A tryptophan on a strand of the target, a DUF3181 family protein, sat at the centre of the binding site, flanked by arginines and close to a patch of aliphatic side chains.

Target sequence: MNLRTRVETLAAALGQDVYLEIARWRLYLADAHLDVPLATQISLLMDDGLVSDAQIDAVLEHILVTLGDGNHQVPLAHFLPTNARRRLNQIVDEALVNHR

Starting minibinder, 90 residues: SIEKIKERIERRLEFLEGYFNSLDEKKADKETKELKKKSEEIKKEYEKNKNSSEETLKKIYEKLMDVLDKLVPKILKEIAGDGKKYQKVN

Predicted complex (target, then binder):
């Protein structure tokens, strides 16, 4: 599977099932336009072999959610509750199995 | 616990301050300006009552959540663009 197809497949899965949460409100990553950016960074990790929690944490800290008319940027990591992070890990694990 | 509710209040206040400090007040609508003022009032109330009972802190937390219930949909519309794809979590 080439890189483009892998990113598109991973982005579809992440975008549908992983969400950011602010207070009592939830927005899935596809609707937040963060599915492709996240899938791209995770796909690059997959080329290096095992994908650790620490590597995923670093990706989530580097992907910024832009607020306040473009003037406020918050890492995506700050908006992922435990259940969303667990689902993210499951999707990555499944993608690693299919990648091999 | 009292420490967990303080942490939740402080985290929410930090989020609100970061958001409101980033806004161009000339472009902010009337409701957003009112929510900013209310957020500042809640912060003052919290600092005055930081060492109060759990019941008092829960009341402050509820005021904060009322602000967020009105503000966060506006924020999510900024992120998502057209279409109302965000959902309230019970």
């Amino acid at each position: 599977m080439n890189l483009r197809t892998r990113v598109e497949t991973l982005a579809a899965a992440l975008g549908q099932d992983v969400y950011l949460e602010i207070a009592r409100w939830r927005l899935y990553l596809a609707d937040a336009h963060l599915d492709v950016p996240l899938a791209t960074q995770i796909s690059l990790l997959m080329d290096d072999g095992l994908v650790s929690d620490a590597q995923i944490d670093a990706v989530l800290e580097h992907i910024l959610v832009t607020l306040g008319d473009g003037n406020h940027q918050v890492p995506l990591a700050h908006f992922l509750p435990t259940n969303a992070r667990r689902r993210l890990n499951q999707i990555v694990d499944e993608a690693l199995v299919n990648h091999r | 616990s009292i420490e967990k509710i303080k942490e939740r209040i402080e985290r929410r206040l930090e989020f609100l301050e970061g958001y409101f400090n980033s806004l161009d007040e000339k472009k902010a609508d009337k409701e957003t300006k009112e929510l900013k003022k209310k957020s500042e009032e809640i912060k003052k109330e919290y600092e005055k009552n930081k060492n109060s009972s759990e019941e008092t802190l829960k009341k402050i937390y509820e005021k904060l959540m009322d602000v967020l219930d009105k503000l966060v949909p506006k924020i999510l519309k900024e992120i998502a663009g057209d279409g109302k794809k965000y959902q309230k979590v019970n």

The binder's first and third helices covered the target's Ile22, Trp25, Leu27 and Leu67, while its C-terminal loop made backbone hydrogen bonds with target Arg24 and Arg26. Each variant's structure and change in binding were computed, not measured. Every trial started from the best design so far, called the reference.

## Trial 1: position 19

The p.Tyr19Phe binder was predicted to bind more strongly than the starting design. Either ring, projecting from helix 1, lay against target Leu67 and Gly68, so this nonpolar spot may have been better served without a hydroxyl. Elsewhere, binder Asp69 gained a hydrogen bond to target Trp25. The variant became the reference.

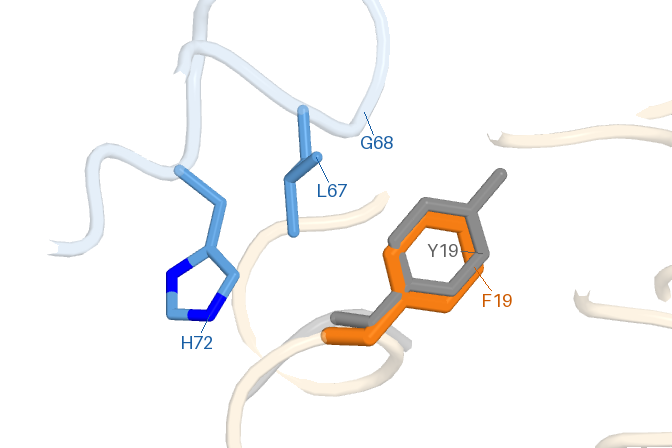
The p.Tyr19Phe substitution, with the old side chain in gray, the new one in orange, and target Leu67, Gly68 and His72 in blue. Here and below, any dashes link polar atoms that lie close in one sampled model; only those that persist from model to model count as bonds in the text.

## Trial 2: position 75

Relative to the reference, p.Ile75Val was expected to bind worse, and it was dropped. In helix 3, valine met target Leu67, which isoleucine had only grazed, but binder Phe15 and Phe19 both lost contact with that leucine. The shorter side chain may have disturbed the packing around it.

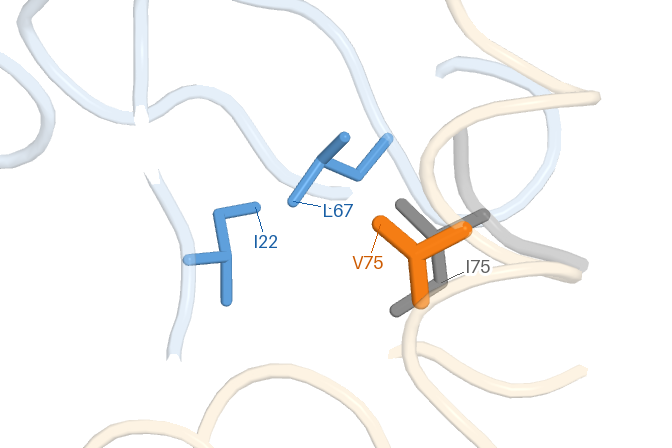
The p.Ile75Val substitution beside target Ile22 and Leu67.

## Trial 3: positions 65 and 80

With p.Met65Gly + p.Ala80Ile, the modelled association deteriorated sharply, and neither substitution was kept. In helix 3, Met65 had rested on target Arg24, while Ala80 had touched target Leu27 and hydrogen-bonded through its backbone to His33. The variant could not be placed reliably on the target, and this trial alone could not separate the two effects.

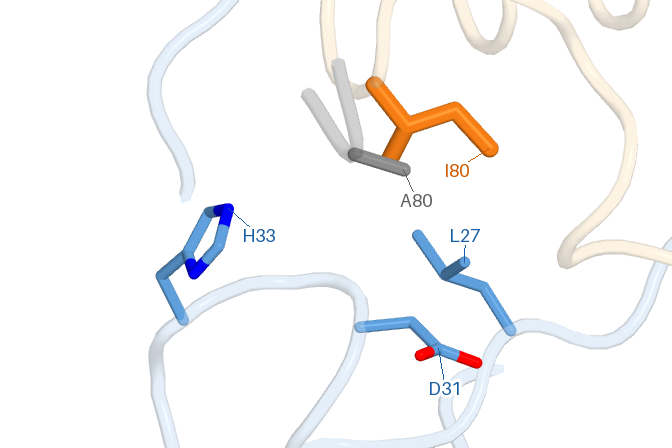
The p.Ala80Ile substitution with target Leu27, Asp31 and His33.

## Trial 4: positions 19 and 69

The affinity prediction for p.Phe19Gly + p.Asp69Tyr came back about level, so the reference stayed. Phe19 had covered target Leu67 and Gly68, whereas glycine only brushed Arg24 and Trp25. Binder Asp69 had formed a salt bridge with target Arg24 and a hydrogen bond with Trp25, whereas tyrosine found no stable partner. The binder sat differently, so the result did not show that the old contacts were dispensable in the original arrangement.

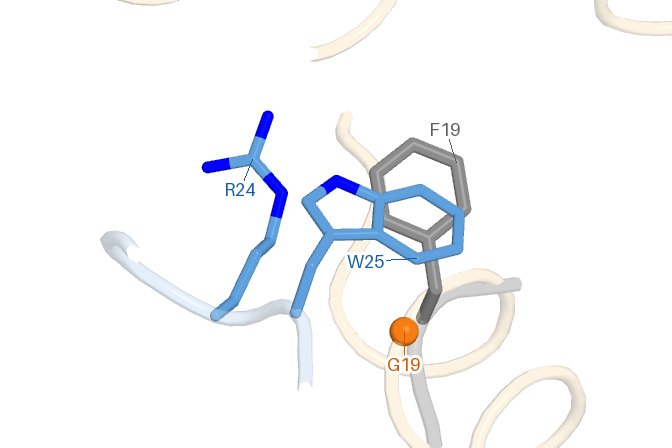
The p.Phe19Gly substitution near target Arg24 and Trp25, with the old binder superimposed on the new pose.

## Trial 5: position 18

Predicted affinity for the p.Gly18Tyr variant fell steeply, and it was discarded. Glycine in helix 1 had scarcely reached target His72; tyrosine hydrogen-bonded to it and also touched Val74. However, binder Phe15 came away from target Leu67, and binder Phe19 from target Gly68. The bulky ring may have gained its contacts at its neighbours' expense.

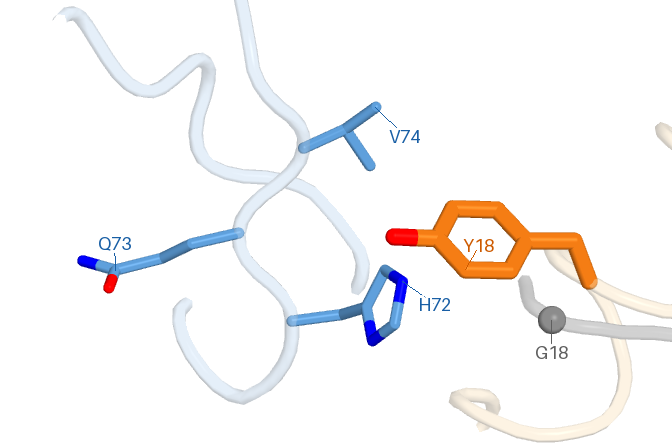
The p.Gly18Tyr substitution with target His72, Gln73 and Val74.

## Trial 6: position 73

The p.Pro73Ala binder was predicted to bind far more weakly than the reference and was set aside. Proline in helix 3 had lain against target Trp25, and with alanine no dependable bound arrangement emerged. The proline may have supplied both a surface for the indole ring and a helix shape that suited the site.

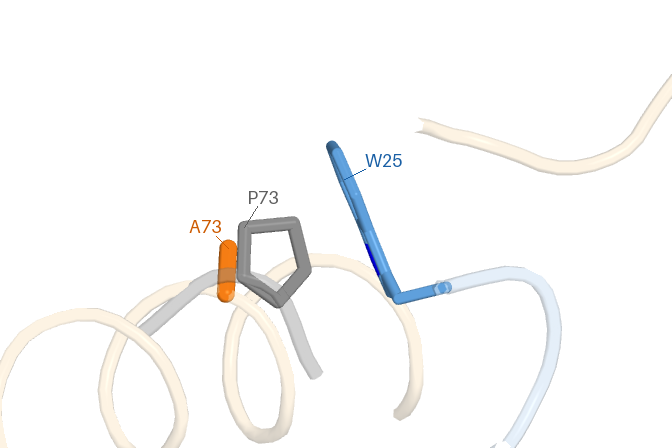
The p.Pro73Ala substitution next to target Trp25.

## Trial 7: position 89

Relative to the reference, p.Val89Glu was expected to bind much worse, and it was not kept. Valine in the C-terminal loop had touched target Arg24, Trp25 and Arg26. Glutamate preserved the backbone hydrogen bond to Arg24 and added a salt bridge to Arg26, but no longer packed against Arg24 or Trp25. The new charge pair apparently could not replace that nonpolar cover.

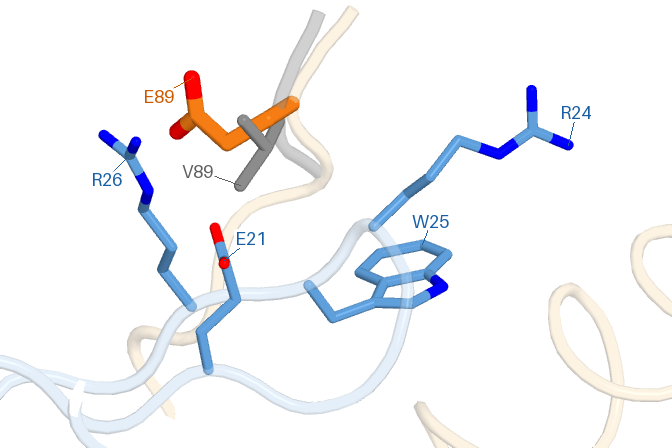
The p.Val89Glu substitution among target Glu21, Arg24, Trp25 and Arg26.

## Trial 8: position 88

With p.Lys88Arg, the modelled association roughly held, leaving the reference unchanged. The loop lysine had leaned on target Arg24 and Trp25. Arginine stayed against Trp25, with its positive charge near that of Arg24. Either long side chain seemed able to cover the tryptophan.

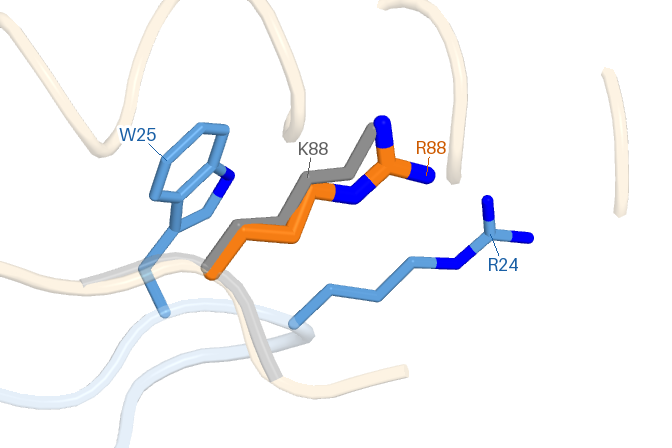
The p.Lys88Arg substitution beside target Arg24 and Trp25.

## Trial 9: position 80

The affinity prediction for p.Ala80Ile alone came back far lower, and the variant was dropped. Alanine had fitted against target Leu27 with its backbone bonded to His33, while isoleucine left the binder without a credible placement. A branched side chain probably prevented so close an approach. This substitution was enough to produce a loss like that in trial 3, leaving the effect of p.Met65Gly unknown.

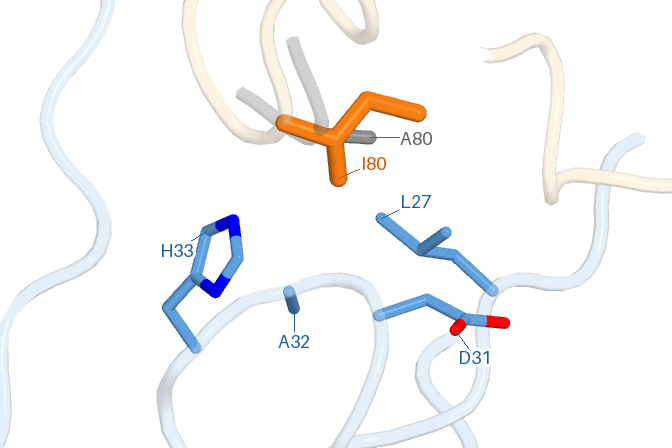
The p.Ala80Ile substitution with target Leu27, Asp31, Ala32 and His33.

## Trial 10: position 15

Predicted affinity for the p.Phe15Met variant dropped sharply, so phenylalanine stayed. From helix 1, its ring had spanned target Ile22, Leu67 and Phe79, whereas methionine reached only Ile22. Binder Phe19 also lost hold of target Leu67. This hydrophobic patch appeared to favor a broad ring over a thin, flexible chain.

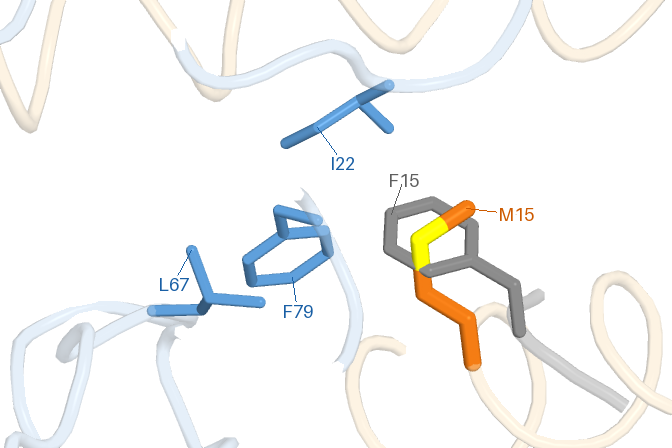
The p.Phe15Met substitution facing target Ile22, Leu67 and Phe79.

## Trial 11: positions 76 and 78

The p.Leu76Phe + p.Glu78Lys binder was predicted to bind more strongly than the reference and replaced it. In helix 3, Leu76 had contacted target Trp25 and Leu27, and phenylalanine extended that reach to Ile22 and Arg26. Glu78 had sat near the like charge of target Asp69; lysine formed a salt bridge with it and touched Gly68. Both wider packing and matched charges plausibly helped, but neither substitution was tested alone.

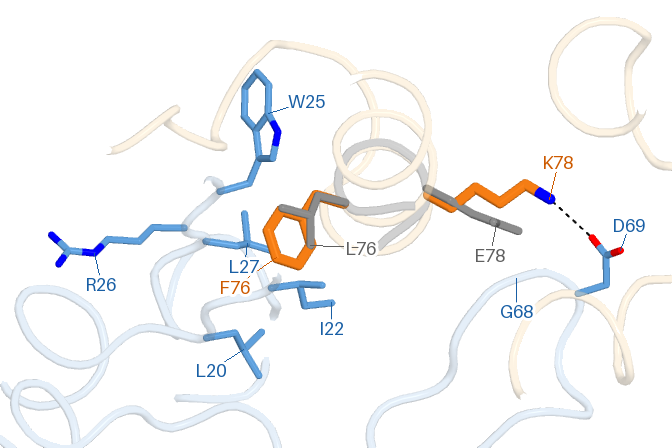
The p.Leu76Phe + p.Glu78Lys substitutions with target Leu20, Ile22, Trp25, Arg26, Leu27, Gly68 and Asp69.

## Trial 12: position 80

Relative to the new reference, p.Ala80His was expected to bind far worse, and it was discarded. Alanine's fit against target Leu27 and His33 gave way to an uncertain placement of the binder. Histidine and isoleucine differ chemically but are both larger than alanine, suggesting a lack of room.

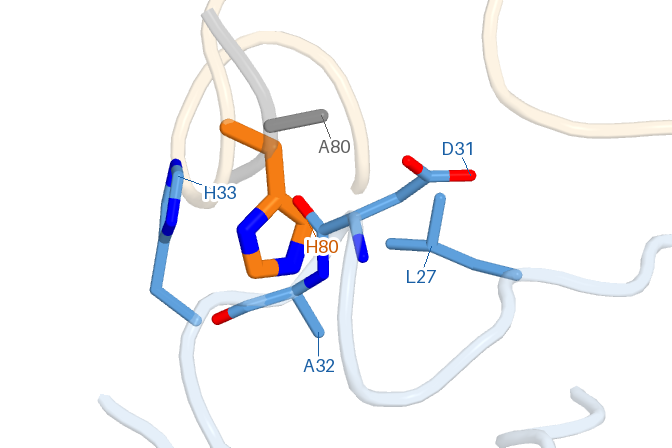
The p.Ala80His substitution near target Leu27, Asp31, Ala32 and His33.

## Trial 13: position 18

With p.Gly18Gln, the modelled association stayed about the same, and the reference kept its glycine. Glutamine settled against target His72, which glycine had only skimmed, and binder Ser22 regained contact with target Asn71. A flexible side chain was perhaps easier to accommodate than the tyrosine tried on the earlier reference.

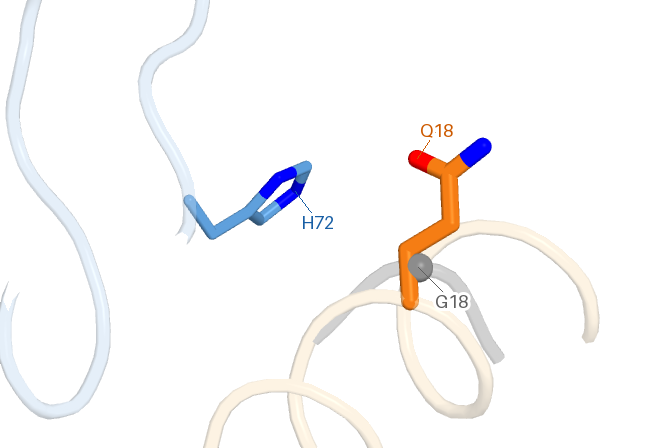
The p.Gly18Gln substitution beside target His72.

## Trial 14: positions 18 and 86

The affinity prediction for p.Gly18Thr + p.Tyr86Leu came back much lower, and neither was carried forward. Threonine made fuller contact with target His72 than glycine had. In the loop, Tyr86 had rested on target Trp25; leucine touched both Trp25 and Leu27, but binder Phe76 lost the tryptophan. A β-branched residue in helix 1, the missing aromatic ring, or both could have been responsible.

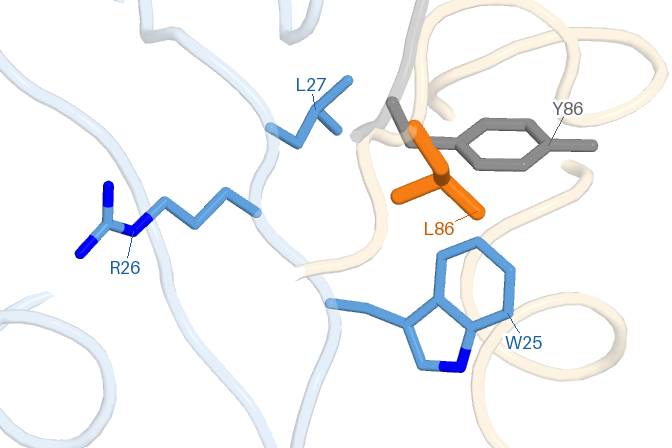
The p.Tyr86Leu substitution with target Trp25, Arg26 and Leu27.

## Trial 15: positions 78 and 88

Predicted affinity for the p.Lys78Tyr + p.Lys88Arg variant went far down, and the reference stood. Tyrosine reached target Thr66 and Gly70 and made a backbone hydrogen bond with Gly68, but lysine's salt bridge to target Asp69 was gone. Arg88 kept lysine's contacts with target Arg24 and Trp25 while bringing like charges together. Since p.Lys88Arg had been about neutral on the earlier reference, position 78 was the likelier cause.

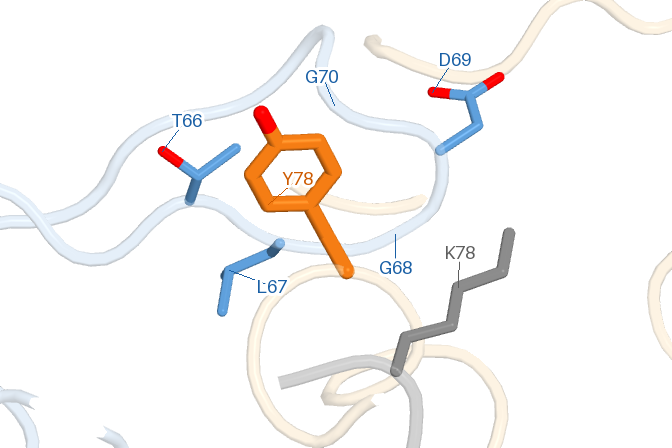
The p.Lys78Tyr substitution along target Thr66, Leu67, Gly68, Asp69 and Gly70.

## Trial 16: positions 62 and 69

The p.Glu62Tyr + p.Asp69Gln binder was predicted to bind far more weakly than the reference and was rejected. Both helix 3 acids had formed salt bridges with target Arg24. Without them the binder shifted, leaving Tyr62 with no lasting contact and Gln69 against target Ala30, Asp31 and His33. The pose had also changed in trial 4, hinting that binder Asp69 helped set the orientation, although it was never replaced alone.

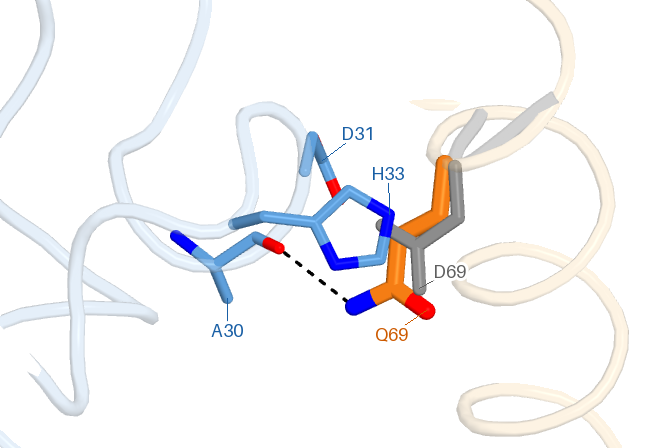
The p.Asp69Gln substitution near target Ala30, Asp31 and His33, with the old binder superimposed on the new pose.

## The resulting design

The best design overall carried p.Tyr19Phe + p.Leu76Phe + p.Glu78Lys. It was predicted to bind better than the start, and its interface was modelled with confidence.

Final sequence: SIEKIKERIERRLEFLEGFFNSLDEKKADKETKELKKKSEEIKKEYEKNKNSSEETLKKIYEKLMDVLDKLVPKIFKKIAGDGKKYQKVN

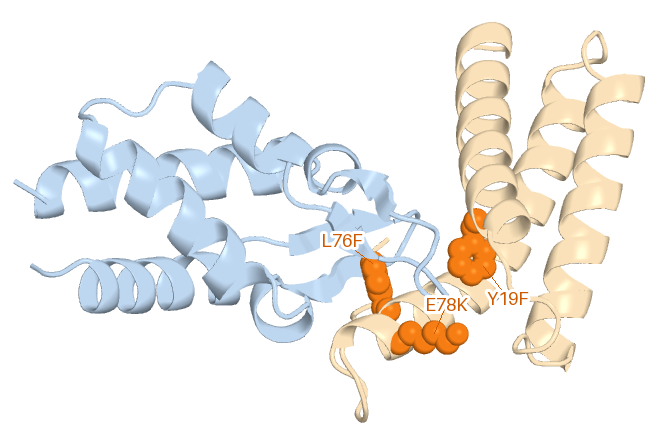
The whole final complex, with the target in pale blue, the binder in pale orange and the side chains that differ from the start as orange spheres.

## What the predictions favored

The predictions favored aromatic cover of the target's nonpolar surface, with binder Phe15 and Phe19 around target Leu67, and binder Phe76, alongside Pro73, on target Trp25. Isoleucine was preferred to valine at binder position 75, and valine to glutamate at 89. The best design also matched charges, setting binder Glu62 and Asp69 against target Arg24 and binder Lys78 against target Asp69. Support for those charges, and for the rings at 76 and 86, came only from paired substitutions.

Binder position 88 accepted lysine or arginine, and position 18 accepted glycine or glutamine. The changes to avoid were enlarging Ala80, replacing Pro73 or the Phe15 ring, putting a bulky ring at 18, and adding polar contacts at the cost of packing on the target's Trp25 or Leu67.